# Substitutions in a nanobody modelled against the protease Prp

The target is the ribosomal processing cysteine protease Prp from Eubacteriales: MTKIRFTLKSGQPVSFLMEGHAGAGLSGNDIVCAALSSAAYMAANTITDVMGVRADAAVSDARFSLSLPDDTPREAIQVMEGLRLHFVQLEDQYPASIQLENTEV

Starting nanobody, numbered sequentially rather than by an antibody scheme: QVQLVESGGGLVQAGGSLRLSCAASGRTISNYAMGWFRQAPGKEREFVAAITALRGITYYADSVKGRFTISRDNAKNTVYLQMNSLKPEDTAVYYCAADARGILTKDEESYDYWGQGTQVTVSS

In silico complex, binder last:
């Protein structure tokens, strides 16, 4: 079971936290874990390295998180929204494996 | 696989400067996020500095900001740590690390490849 929580500000995703598998330590045997981690890395790298946003990222064996600063460009928020949509669709396909939450602040 | 070899360590007087090099072999590091960590005797290894693969965005521990500069030279497959205004507290073994997935954090668990370390000793 992978738990994913998006934090929304005015309906827009400004952070996510993924728990239940290591973003850096994919075992290679769980297709769902691989799909989630691959998408999270692509979104995080796009926002941070491609777009130059100084986001707060943390990756360990059990957690992957990304938090956007207050001055994040709209284009980077859209990448986060695309990630959220993708995870919603994966949750629909694998409801026993993924639990996704959204929390407005 | 990537092999990382640090060099440039040594004994230096307080207030002095050293430049560490991290030469990579096996694969080009142009798409790797790179980091420097250090470990003083009897202490846990701590984050020093990191640089992203594409834009070269840099991150620093608060204890070294303004004194240390991380840089990369992809043509030489090498990462550098320029250390200025050195203090006795900077005495440690310095490790180079690489993260093939590209996310830079201060968390050492995210780094896949590590060098053997190079000793830096700052005398008072």
């Amino acid at each position: 079971m992978t738990k994913i929580r998006f934090t929304l500000k005015s309906g827009q995703p400004v952070s996510f936290l993924m728990e239940g598998h290591a973003g850096a330590g994919l075992s290679g045997n769980d297709i769902v874990c691989a799909a989630l981690s691959s998408a999270a890395y692509m979104a995080a790298n796009t926002i941070t390295d491609v777009m130059g946003v100084r986001a707060d990222a943390a990756v360990s064996d059990a957690r992957f998180s990304l938090s956007l600063p207050d001055d994040t460009p709209r284009e980077a928020i859209q990448v986060m929204e695309g990630l959220r949509l993708h995870f919603v669709q994966l949750e629909d396909q694998y409801p026993a494996s993924i639990q996704l939450e959204n929390t407005e602040v | 696989q990537v092999q990382l070899v640090e060099s440039g360590g040594g004994l230096v007087q307080a207030g002095g400067s050293l430049r560490l090099s991290c030469a990579a072999s096996g694969r080009t590091i142009s798409n790797y996020a790179m980091g420097w960590f250090r470990q003083a005797p009897g202490k846990e290894r701590e984050f020093v500095a990191a640089i992203t693969a594409l834009r070269g965005i840099t991150y620093y521990a608060d204890s070294v900001k303004g004194r240390f500069t991380i840089s990369r030279d992809n043509a030489k497959n090498t990462v550098y740590l320029q250390m200025n205004s050195l203090k006795p507290e900077d005495t440690a073994v310095y490790y180079c690390a690489a993260d093939a997935r590209g996310i830079l954090t201060k968390d050492e668990e995210s780094y896949d490849y590590w060098g053997q370390g190079t000793q830096v000793t700052v005398s008072s």

All structures here are predicted, and every outcome is computed from them rather than measured.

## Candidate 1: I57->D + T58->Y

In the binder's CDR2, I57 rests against target loop residues G52 and R54, while T58 hydrogen-bonds to R54 through the backbone. The modelled interface deteriorates sharply, and the starting design remains the parent sequence. No reliable binding mode emerges. Losing the isoleucine's nonpolar surface or crowding the loop with tyrosine could be responsible.

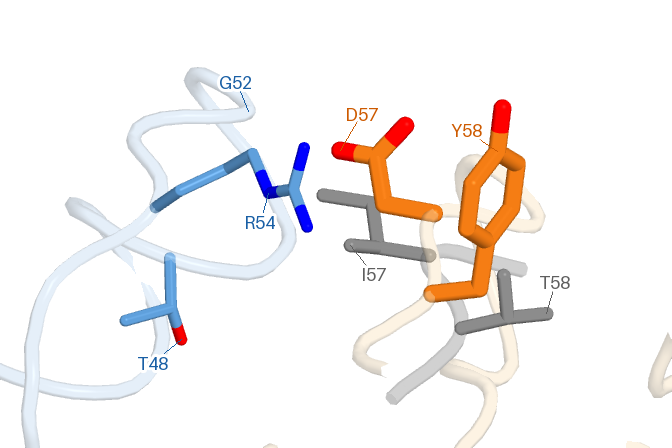
Binder I57->D + T58->Y near target T48, G52 and R54, with old side chains gray, new ones orange and target residues blue. Here and below, any dashes link polar atoms that lie close in one sampled model; the text counts only contacts that most of the models share.

## Candidate 2: Y59->W + S110->T

Binder Y59, in CDR2, only grazes target R54 and A55, and S110, in CDR3, has no lasting contact. The modelled interface holds level, so neither substitution is kept. Tryptophan lies against target R54, A55 and D56, and threonine touches target V59 and hydrogen-bonds to its backbone. Binder R55 loses contact with target M51, which may offset these gains.

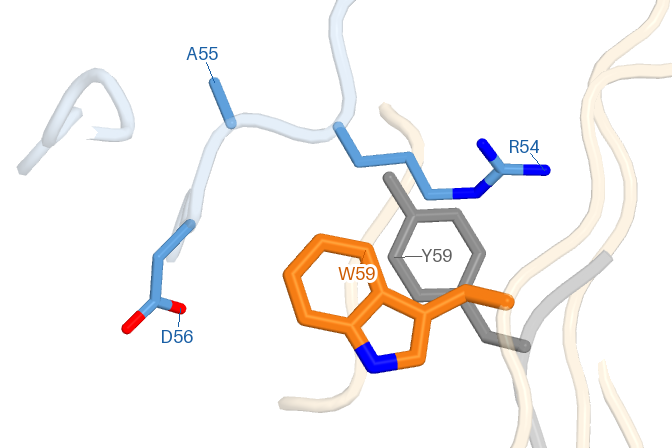
Binder Y59->W beside target R54, A55 and D56.

## Candidate 3: E109->G + S110->G

CDR3 residue E109 touches target S60 and hydrogen-bonds to the backbone of target D61, close to that residue's own negative charge. Binder S110 has no stable partner. There is little change in the modelled interface, and the parent sequence stays.

Binder G109 merely brushes target V59, but G110 forms a main-chain hydrogen bond with it, and binder T105 gains one to the backbone of target A57. These bonds and the relief of charge repulsion may simply balance the glutamate's lost contacts.

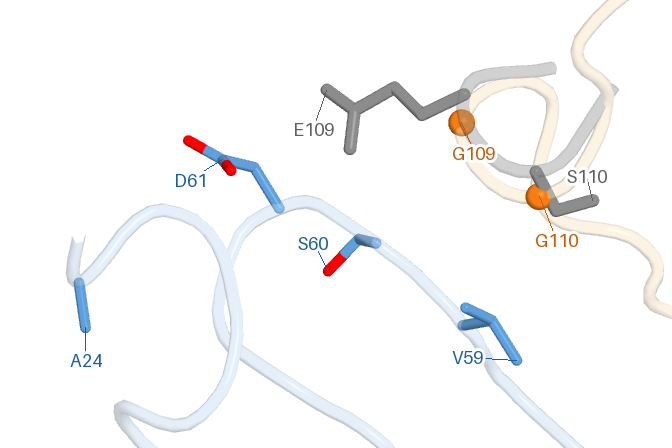
Binder E109->G + S110->G with target V59, S60 and D61.

## Candidate 4: G56->E + D107->Y

Binder G56 in CDR2 sits at the fringe of target D49, and D107 in CDR3 skims target strand residues A58 and V59. The modelled interface is essentially unchanged, and the pair is dropped. The glutamate remains peripheral, the tyrosine leans on target A58, and binder E109 no longer lies near the charge of target D61. Both positions apparently have room for larger side chains in this parent sequence.

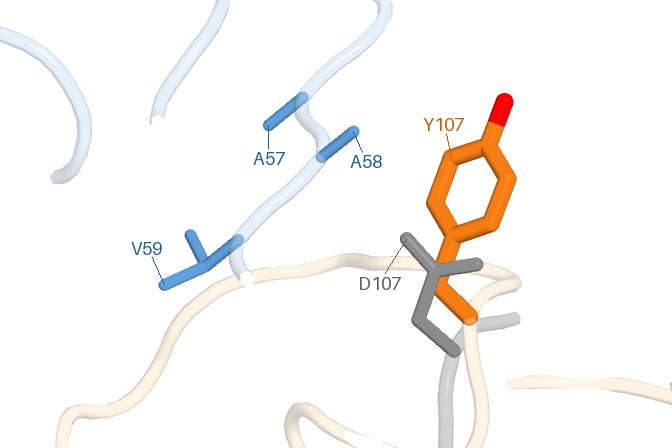
Binder D107->Y alongside target A57, A58 and V59.

## Candidate 5: I103->L

CDR3 residue I103 nestles against Y41 and A44 of a target helix and F64 of a target strand. With leucine, the modelled interface neither improves nor deteriorates appreciably, so the parent sequence keeps isoleucine. L103 retains those partners, reaches target A57 and makes a backbone hydrogen bond to target N45. The two side chains are isomers, and this hydrophobic patch seems to accept either shape.

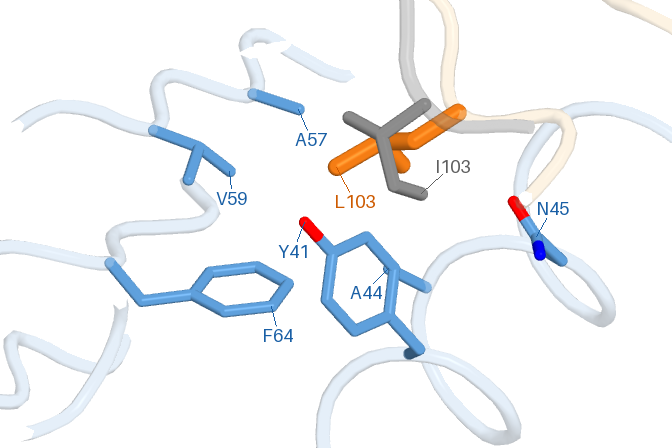
Binder I103->L among target Y41, A44, N45, A57 and F64.

## Candidate 6: T58->Y + D107->L

Binder T58 has its backbone hydrogen bond to target R54, and D107 lies lightly against target A58 and V59. The modelled interface deteriorates, and both substitutions are discarded. The binder cannot be placed with confidence. Suspicion falls on T58->Y, shared with candidate 1, although it is never tested alone.

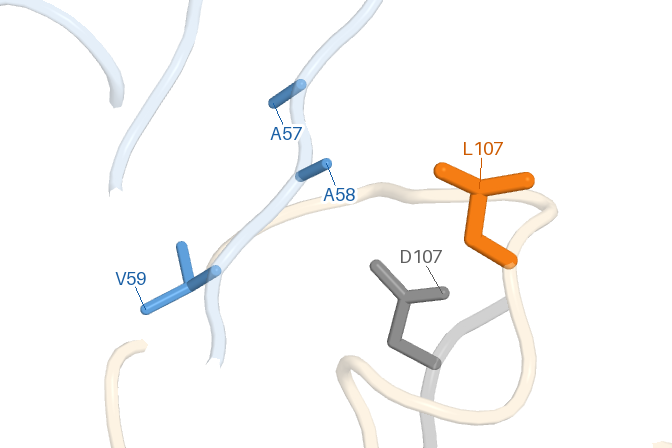
Binder D107->L near target A57, A58 and V59.

## Candidate 7: R101->H + I103->L

In CDR3, R101 touches target A24 and Y41, hydrogen-bonds to the A24 backbone, and uses its own backbone to bond to target N45. Binder I103 occupies the patch formed by target Y41, A44 and F64. This pair improves the modelled interface and becomes the parent sequence.

H101 gives up target A24 but keeps Y41 and N45, and L103 now contacts target Y41, A57 and V59. Binder R55 loses target M51. Because I103->L alone is neutral, the histidine probably makes the difference, perhaps together with the leucine. A compact ring may fit beside target Y41 better than a long, flexible arginine.

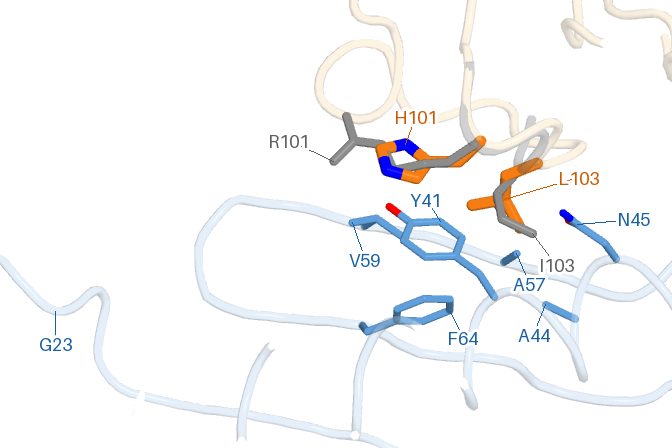
Binder R101->H + I103->L with target Y41, N45, A57 and V59.

## Candidate 8: R55->F + L103->M

CDR2 residue R55 lies against target helix residues D49 and V50, bonding to D49 through its own backbone and to the backbone of V50. Binder L103 touches target Y41, A57 and V59. A large deterioration of the modelled interface follows, and the parent sequence stands. The prediction settles on no dependable arrangement. Phenylalanine lacks arginine's side-chain hydrogen-bond donors, a plausible cost, though the more flexible methionine may also contribute.

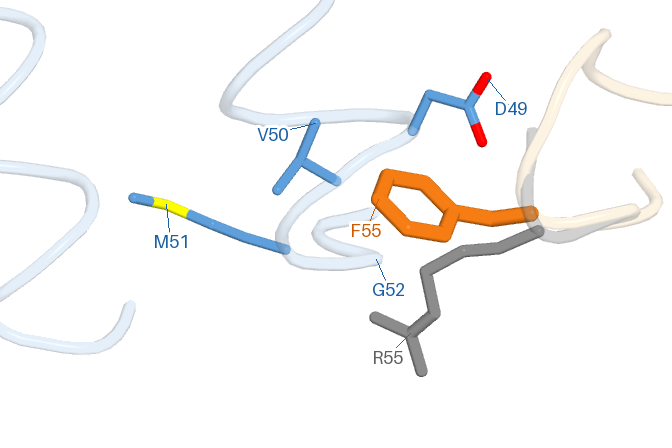
Binder R55->F, overlaid on the parent sequence's pose, near target D49, V50 and M51.

## Candidate 9: A53->K + D107->Y

CDR2 residue A53 makes a backbone hydrogen bond to target D49. In the current parent sequence, D107 touches target A58 and hydrogen-bonds to the backbone of target V59. The modelled interface deteriorates severely, so neither change is retained. The binder's position becomes uncertain. Lysine may be too long for its site, or D107->Y, tolerated in candidate 4, may cost more now that the aspartate has a bond to lose.

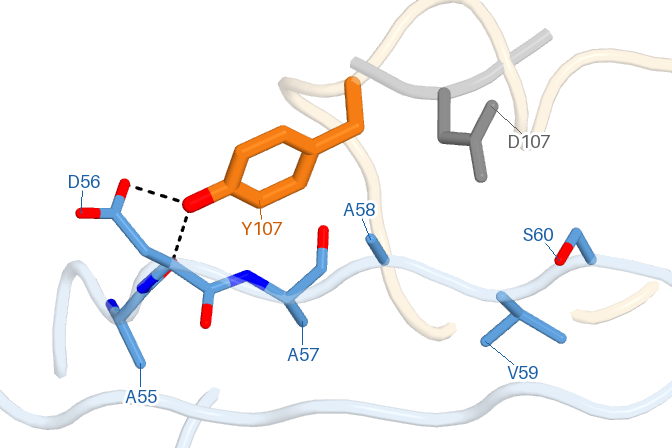
Binder D107->Y beside the target segment from A55 to S60.

## Candidate 10: L54->Y

At this stage, CDR2 residue L54 contributes only a backbone hydrogen bond to target D49. Tyrosine improves the modelled interface and joins the parent sequence. It preserves that bond and adds contact with target V50. The broad ring probably covers nonpolar surface at the helix end that leucine leaves exposed.

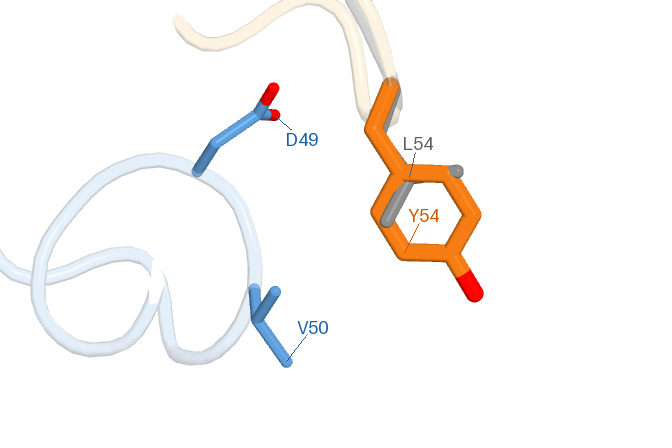
Binder L54->Y next to target D49 and V50.

## Candidate 11: A53->P + D107->Y

Binder A53 still bonds through its backbone to target D49, while D107 contacts target A58 and bonds to the V59 backbone. Here the modelled interface deteriorates greatly, leaving the parent sequence as it is. No trustworthy complex is predicted. Proline has no backbone NH to donate, but D107->Y also appears in candidate 9, so losing the aspartate's bond may be the common cause.

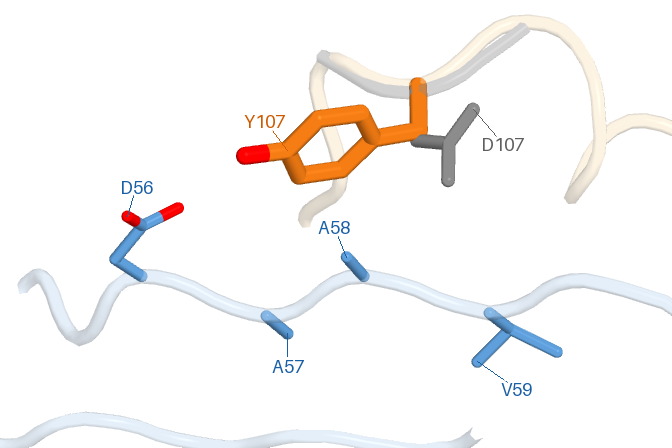
Binder D107->Y, superimposed on the parent sequence's pose, near target A57, A58 and V59.

## Candidate 12: I57->T + D99->N

Binder I57 rests on target G52 and R54, whereas D99, in CDR3, has no consistent target contact. The modelled interface improves, and both substitutions are carried forward.

T57 stays against target G52 and hydrogen-bonds to the backbone of target T48. Threonine is branched like isoleucine but carries a hydroxyl, which suits the exposed carbonyls near a helix end. Elsewhere, binder R55 regains target M51, L103 reaches target A58, and the bond to the target V59 backbone passes from D107 to S110. N99 remains out of contact but could influence the shape of CDR3, so the credit cannot be divided.

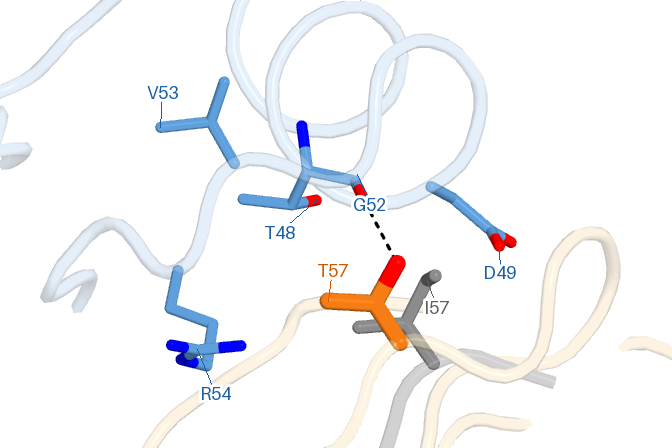
Binder I57->T with target T48, G52 and R54.

## Candidate 13: G102->R + S110->Y

In CDR3, G102 just brushes target N45, and S110 hydrogen-bonds to the backbone of target V59. The result is a steep deterioration of the modelled interface, and the pair is set aside. The model finds no convincing placement. Both substitutions put bulky side chains where small ones sit close to the target, so either could cause crowding.

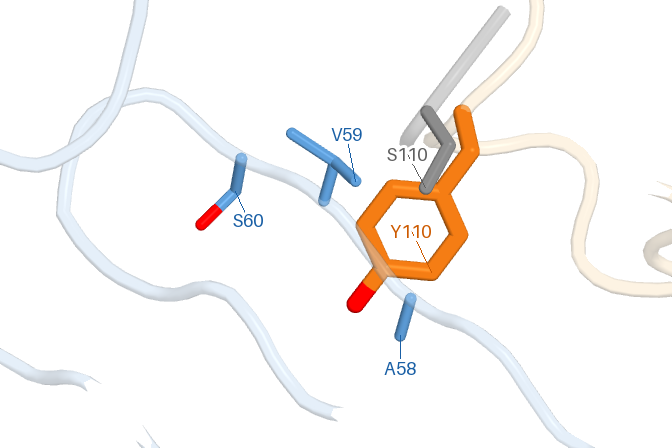
Binder S110->Y near target A58, V59 and S60.

## Candidate 14: R55->G + G56->A

Binder R55 spans target D49, V50 and M51, with hydrogen bonds to D49 and V50, while G56 hardly meets D49. The modelled interface deteriorates, and the parent sequence is retained.

G55 keeps only a glancing contact with target D49, and A56 takes over the backbone bond to it. Binder T52 now touches target T48, and T57 shifts from target G52 to R54. These rearrangements apparently cannot replace the arginine's grip on the helix end.

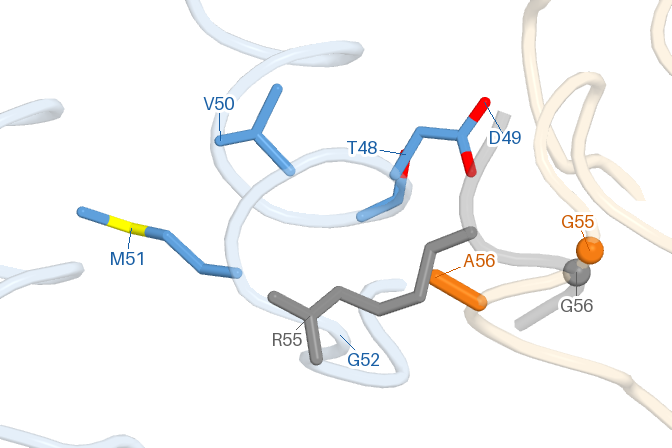
Binder R55->G + G56->A around target D49, V50 and M51.

## Candidate 15: R55->M + H101->N

Binder R55 holds target D49, V50 and M51, while H101 sits against target Y41 and makes a backbone bond to N45. With these replacements the modelled interface deteriorates heavily, and neither is adopted.

M55 keeps the bond to target D49 and still touches V50, but loses M51 and the bond to the V50 backbone. N101 retains the histidine's contacts and adds a hydrogen bond to target Y41. The missing arginine is the likelier cause, as in candidates 8 and 14, though loss of the histidine ring may matter too.

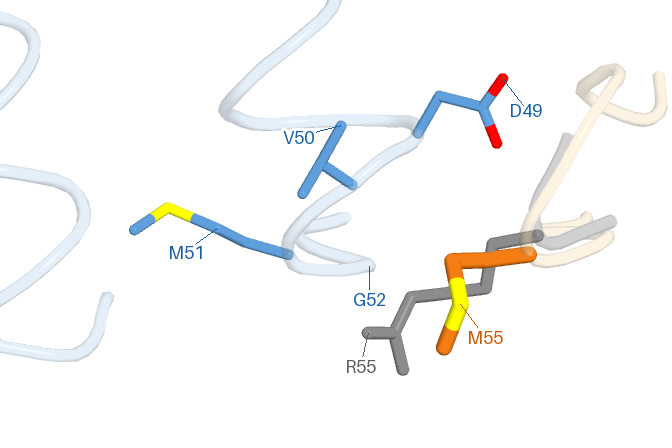
Binder R55->M beside target D49, V50 and M51.

## Candidate 16: S110->F

Binder S110 hydrogen-bonds to the backbone of target V59. Phenylalanine makes the modelled interface deteriorate drastically, so serine stays. The ring touches target Y41 and V59, but the hydrogen bond disappears and binder L103 loses target A58. Threonine and glycine, both tolerated in earlier pairs, each bond to target V59. This position therefore seems to need a small residue that can approach the strand.

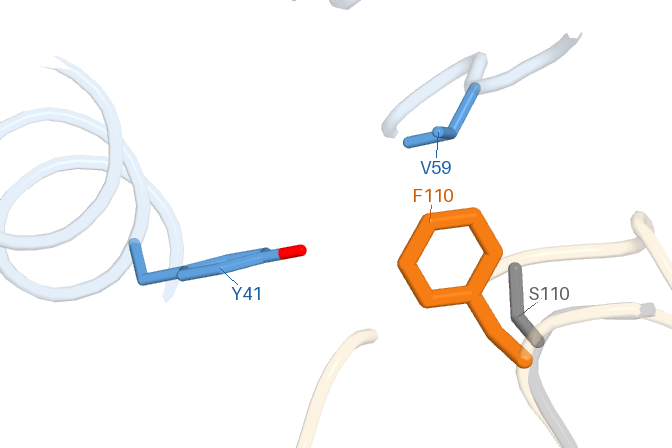
Binder S110->F with target Y41 and V59, the old binder overlaid on the new pose.

## Candidate 17: A53->P + Y59->K

Binder A53 has its backbone bond to target D49, and Y59 makes only faint contact with target R54 and D56. The modelled interface improves, and both substitutions enter the parent sequence.

K59 lies along target R54, hydrogen-bonds to the backbone of target A55 and forms a salt bridge with target D56. That charge pairing, unavailable to the tryptophan of candidate 2, is a plausible source of the gain. P53 loses the bond to target D49 but may stiffen CDR2; neither substitution is tested alone. Proline's acceptance here also points toward D107->Y as the problem in candidate 11.

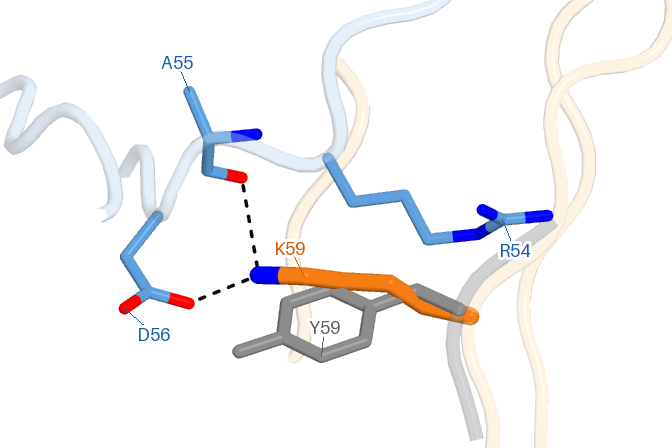
Binder Y59->K with target R54, A55 and D56.

## What the predictions favor against Prp

Candidate 17 is the best design overall, with a confidently modelled interface that is greatly improved over the start. It carries A53->P + L54->Y + I57->T + Y59->K + D99->N + R101->H + I103->L.

Its sequence is: QVQLVESGGGLVQAGGSLRLSCAASGRTISNYAMGWFRQAPGKEREFVAAITPYRGTTKYADSVKGRFTISRDNAKNTVYLQMNSLKPEDTAVYYCAANAHGLLTKDEESYDYWGQGTQVTVSS

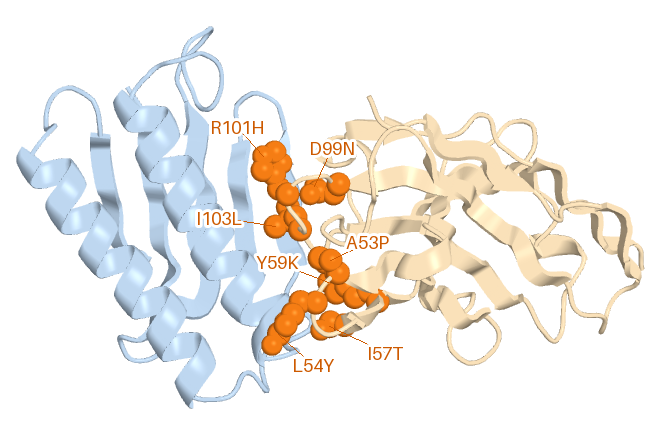
The whole final complex, with the target pale blue, the binder pale orange and side chains that differ from the start shown as orange spheres.

Around the target helix end and loop, from T48 to R54, the predictions favor a CDR2 rich in hydrogen bonds. Binder T52, Y54 and R55 bond to target D49, while T57 bonds to T48 and T58 to R54. The preferred side chains are an aromatic ring at binder position 54, arginine at 55 and a small hydroxyl-bearing residue at 57. Target D56 suits positive partners, forming salt bridges with binder K59 and K106.

In CDR3, the predictions favor histidine at 101 beside target Y41 and N45, and a branched hydrophobic residue at 103 against target Y41, A57, V59 and F64. Binder L104 covers target T48 and D107 touches A58, while the small polar T105 and S110 bond to the strand backbone at target A57 and V59.

The clearest thing to avoid is an aromatic residue at binder position 110. Replacing R55, placing tyrosine at 58, or enlarging D107 while it bonds to the strand also accompanies poorer predictions, although that evidence comes only from paired substitutions.